# Nanobody mutations against a bacterial DUF3368 domain-containing protein

Target, a DUF3368 domain-containing protein: MPNWKSTLPSMDKRIVINTGPLIALMRMKALEIPGKLDLTFITPEEVRRELDDGASVGYPPVRPVWLSYQRLQSPLPTLVTSVLDAGEAAVIQLAIDEGIAQVCIDELKGRRMARAVGLKVTGALGLLGKAKREGIISEVRPYLDRALQTGIRYHPDLVQRFLEALGE

Starting nanobody binder, numbered sequentially: QVQLQESGGGLVQPGGSLRLSCAASGFTLGGKVMYWVRQAPEKGLEWVSTIFVAVDKTYYKDSVKGRFTVSRDNAKNTLYLQMNSLKPEDAAQYYCAAYVDVYGEQKLYRGQGTQVTVSS

All structures and binding outcomes here are computed predictions, not assay results.

## Trial 1: G31N + Y59H

Binder G31 in CDR1 shares a backbone hydrogen bond with target G118. Binder Y59 in CDR2 hydrogen-bonds to the backbone of target I96 and D97. Introducing G31N + Y59H increases predicted affinity, and this variant becomes the template, the design on which further mutations are made.

N31 keeps the backbone bond, while H59 bonds to the backbone of target I96 and G99. Binder K57 loses its salt bridge to target D97. The smaller ring may fit this helix end better, though neither mutation is tested alone.

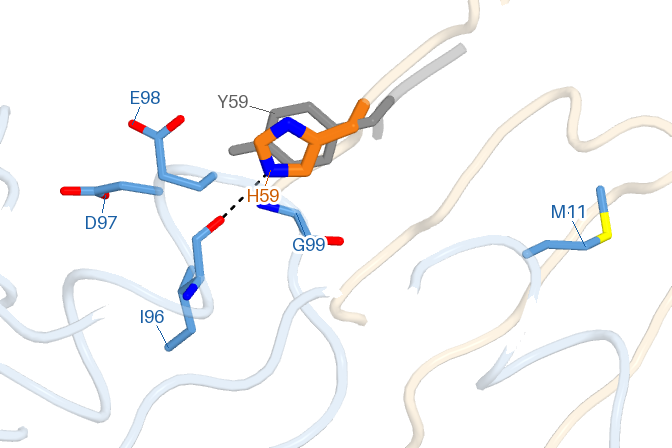
Y59H, with the old side chain gray, the new one orange, and target residues including I96, D97 and G99 blue. These views use one predicted model apiece and draw its polar contacts as dashes; the description keeps to bonds found in a majority of the models.

## Trial 2: N31D + H59Y

Binder N31 bonds to the target backbone at G118, and H59 does so at I96 and G99. N31D + H59Y is predicted to be affinity-reducing, so the template stays.

D31 retains its bond, but Y59 bonds to target D97 in place of G99. That switch or the added negative charge could be responsible.

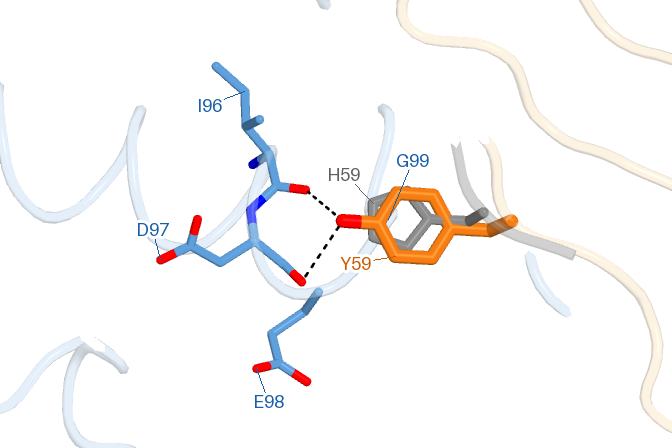
H59Y beside target I96, D97, E98 and G99.

## Trial 3: V33I + H59Y

Binder V33 in CDR1 rests against target G118, while H59 lies along target I96 to G99. Adding V33I + H59Y is expected to make binding weaker, and neither is kept.

I33 additionally reaches target A101 and L119, but Y59 bonds only to target I96, which binder V55 no longer touches. The extra packing apparently fails to offset a looser CDR2.

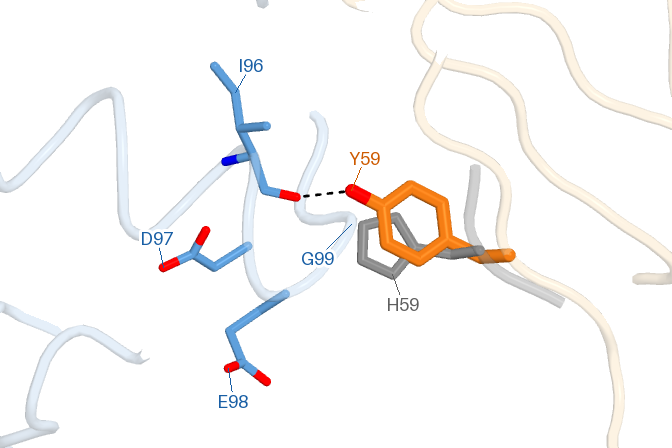
H59Y against target residues I96 to G99.

## Trial 4: V33N + V55W

Binder V33 touches target G118, and V55 in CDR2 touches target I96. The V33N + V55W variant is predicted to bind far less tightly than the template and is dropped.

No reliable bound arrangement emerges. A polar amide or a bulky indole may be a poor substitute where a small hydrophobic side chain sits.

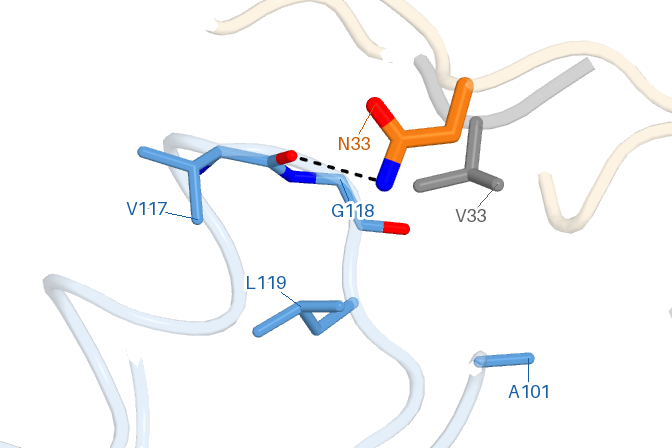
V33N near target A101, G118 and L119.

## Trial 5: D101E + K107N

In the template, neither D101 nor K107 of the binder's CDR3 contacts the target consistently. If D101E + K107N is introduced, the predicted verdict is improvement, and both join the template.

E101 only grazes target R115, and N107 finds no stable partner. Glutamate's longer reach toward arginine might help, but the contacts do not really explain the gain.

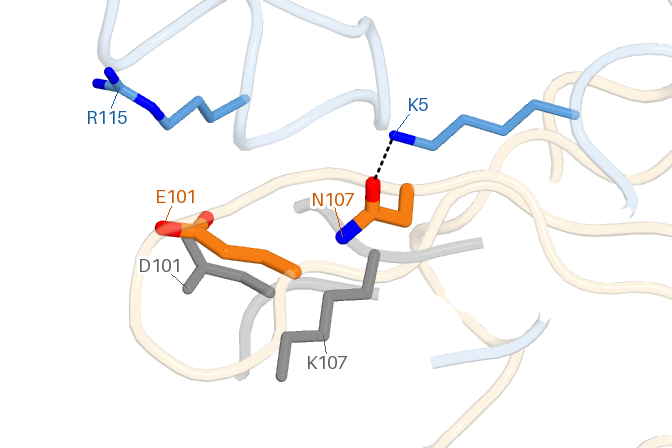
D101E + K107N with target K5 and R115.

## Trial 6: H59Y + Y103D

Binder H59 bonds to target I96 and G99, whereas Y103 in CDR3 has no lasting contact. H59Y + Y103D weakens modelled binding, leaving the template unchanged.

D103 is also unengaged. Y59 trades the bond to target G99 for one to D97, and binder K57 regains its salt bridge. This suggests that the histidine arrangement is worth more than that bridge, although D103 may share the blame.

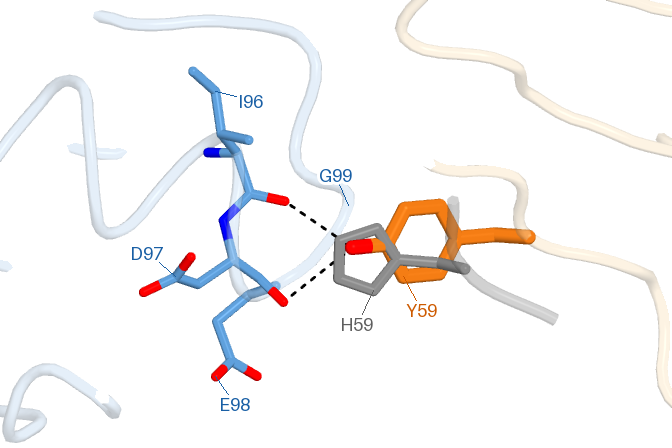
H59Y alongside target I96, D97, E98 and G99.

## Trial 7: A54L + Y99A

Binder A54 in CDR2 touches target V117, and Y99 in CDR3 lies against target A101 and K120. Introducing A54L + Y99A raises computed affinity, making this the new template.

L54 still meets target V117, while A99 gives up the tyrosine's contacts. Leucine plausibly covers the hydrophobic valine better, though removing the tyrosine could also contribute.

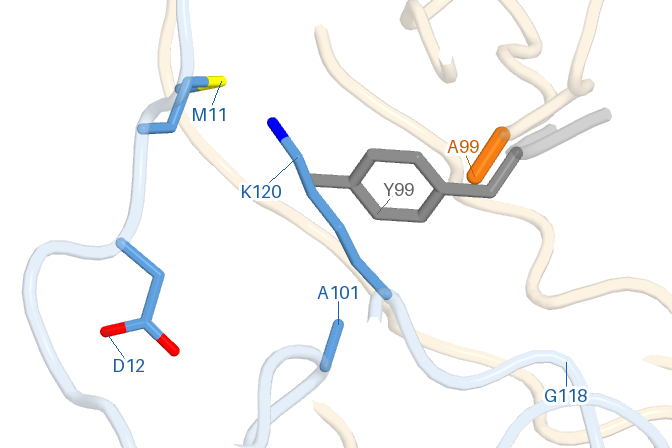
Y99A near target A101, G118 and K120.

## Trial 8: Y35R + F52V

Binder Y35 in CDR1 brushes target A101, and F52 in CDR2 nestles against target I96, G99 and L119. Y35R + F52V is predicted to be strongly affinity-reducing and is discarded.

The binder cannot be placed with confidence. Valine probably underfills the nonpolar patch, and arginine may bring an unpaired charge beside it.

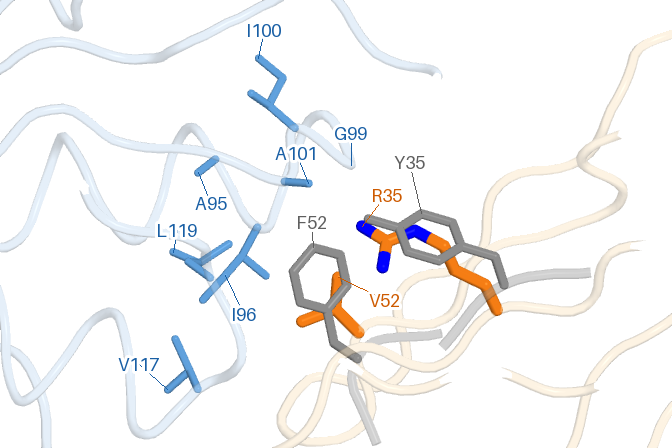
Y35R + F52V with target I96, G99, A101 and L119.

## Trial 9: T50A + F52Y

In the binder's CDR2, T50 makes no consistent contact, while F52 covers target I96, G99 and L119. Adding T50A + F52Y is expected to make binding much weaker, so the template stands.

The modelled complex is too uncertain to show contacts. Burying tyrosine's hydroxyl may be costly, or T50 may support the loop's shape.

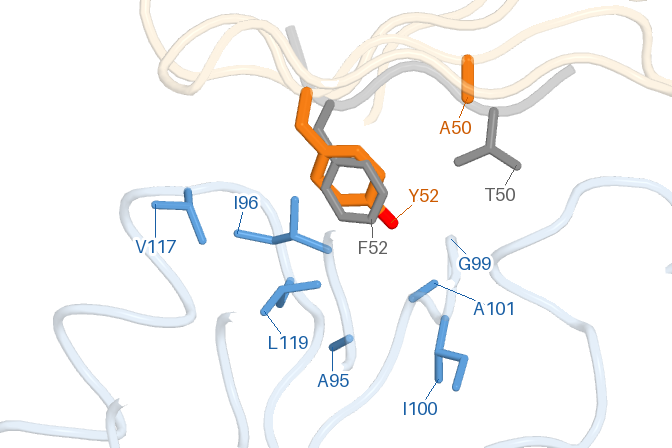
T50A + F52Y with target I96, G99 and L119.

## Trial 10: K57H + A97R

Binder K57 in CDR2 leans on target I96, and binder A97 in CDR3 just reaches target L8. The K57H + A97R variant is predicted to bind far less tightly than the template and is set aside.

H57 touches target I96 and D97, R97 skims target W4, and binder N31 loses its bond to target G118. The bulky arginine may nudge the binder out of register.

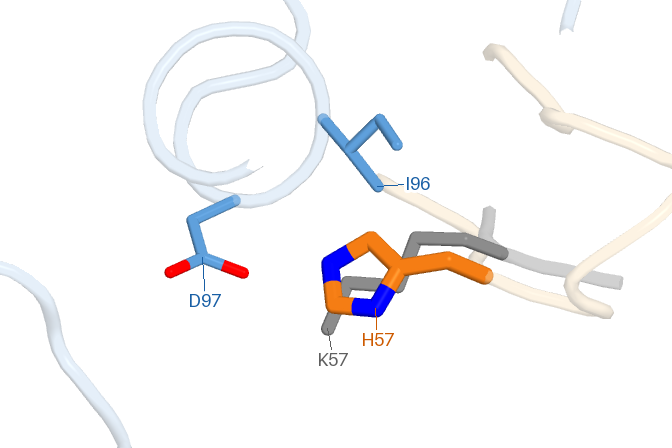
K57H beside target I96 and D97.

## Trial 11: L54W + Y109Q

Binder L54 contacts target V117, and Y109 in CDR3 contacts target T7. With L54W + Y109Q, the predicted verdict is severe impairment, and the template is retained.

W54 spreads over target L79, M113 and V117, but the binder shifts. Q109 loses target T7, and N31 loses its bond to target G118. Accommodating the indole may cost more than its extra packing returns.

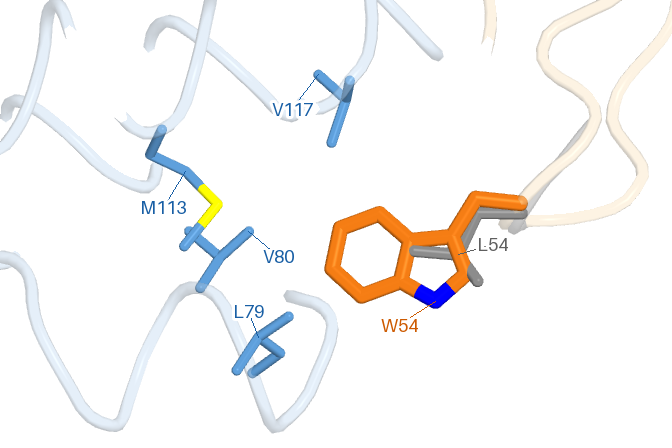
L54W near target L79, M113 and V117, with the old binder overlaid on the new pose.

## Trial 12: F52Y + L108D

Binder F52 sits on target I96, G99 and L119. L108 in CDR3 presses against target L8 and shares a backbone hydrogen bond with it. F52Y + L108D greatly weakens predicted binding and is not kept.

No dependable binding mode appears. Both mutations put polar groups at hydrophobic contacts, so either could be the cause.

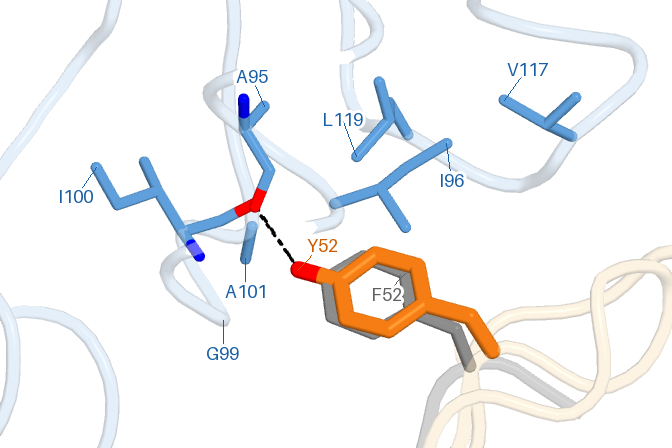
F52Y facing target I96, G99 and L119.

## Trial 13: H59Y + N107G

Binder H59 bonds to target I96 and G99, and N107 touches target T7 in the current template. Introducing H59Y + N107G sharply decreases predicted affinity, so neither carries forward.

The binder's placement becomes uncertain. Glycine may loosen CDR3, compounding the loss of histidine.

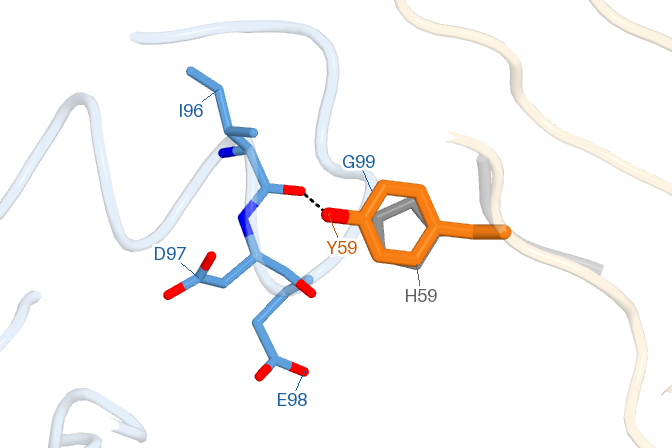
H59Y next to target I96 through G99.

## Trial 14: Y35L + F52H

Binder Y35 lightly contacts target A101, while F52 meets target I96, G99 and L119. The prediction for Y35L + F52H is strongly affinity-reducing, and the template stays.

No trustworthy complex results. Histidine is aromatic but smaller and more polar than phenylalanine, which probably suits this patch poorly. Losing Y35 may matter too.

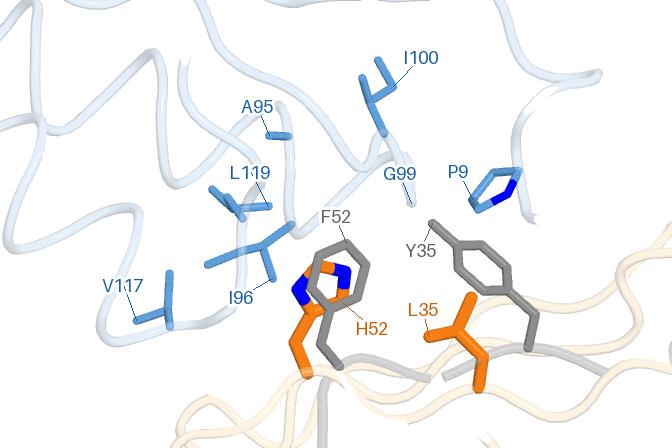
Y35L + F52H with target P9, I96, G99 and L119.

## Trial 15: L54V + H59Y

Binder L54 lies against target V117, and H59 bonds to target I96 and G99. Adding L54V + H59Y is expected to make binding far weaker, and the pair is dropped.

The new contacts cannot be read reliably. Shortening one side chain while enlarging the other may unseat CDR2.

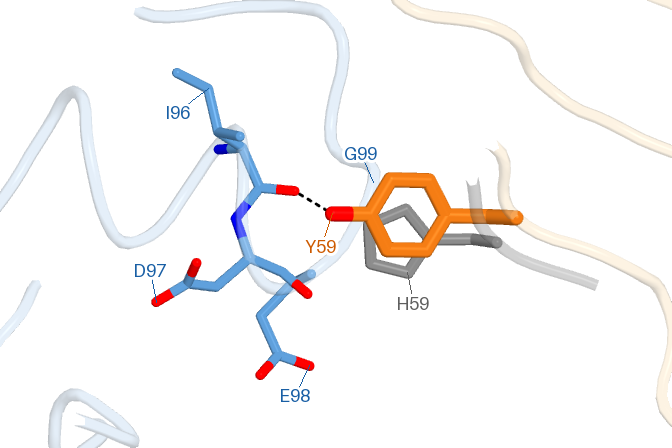
H59Y with target I96, D97, E98 and G99.

## Trial 16: L54I + H59L

Binder L54 touches target V117, while H59 engages the target backbone at I96 and G99. The L54I + H59L variant is predicted to bind much less tightly than the template and is not adopted.

I54 still touches target V117. L59 rests on target E98 and G99, but its side chain cannot hydrogen-bond, and binder N31 loses its bond to target G118. The missing bonds are the likely cost.

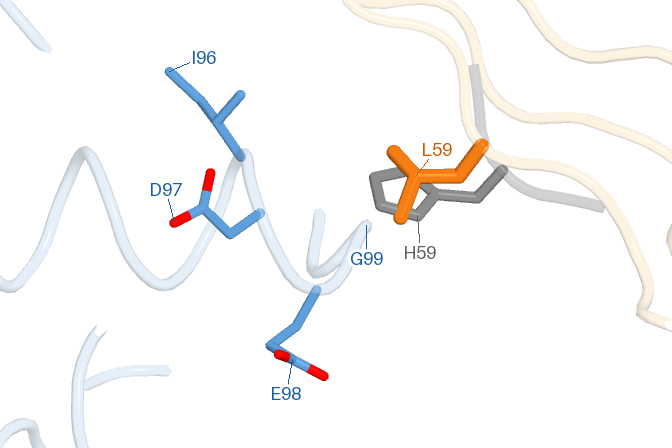
H59L beside target I96 to G99.

## What the target wants from a binder

The best design carries G31N + A54L + Y59H + Y99A + D101E + K107N. Its interface is modelled with confidence, and its predicted binding is far better than that of the starting nanobody.

Final sequence: QVQLQESGGGLVQPGGSLRLSCAASGFTLGNKVMYWVRQAPEKGLEWVSTIFVLVDKTHYKDSVKGRFTVSRDNAKNTLYLQMNSLKPEDAAQYYCAAAVEVYGEQNLYRGQGTQVTVSS

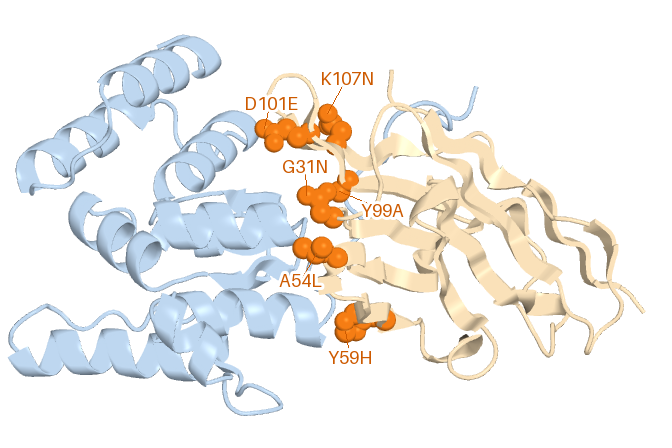
The final complex, with the target pale blue, the binder pale orange and the mutated side chains as orange spheres.

The predictions favor an interface centered on the binder's CDR2, though paired mutations leave each residue's role an inference. They favor phenylalanine at 52 against target I96, G99 and L119, a medium-sized hydrophobic leucine at 54 against target V117, and histidine at 59 bonding to the target backbone at I96 and G99.

Around this core, the favored binder keeps small hydrophobic residues at 33 and 55, the backbone bond from 31 to target G118, and leucine at 108 against target L8. Binder N107 and Y109 flank target T7, while position 99 needs no large side chain.

The predictions disfavor smaller or more polar residues at binder position 52, tyrosine or leucine at 59, tryptophan at 54 or 55, and new charges at 35, 97 or 108. Extra contacts appear not to pay when they come at the expense of hydrogen bonds to the target backbone.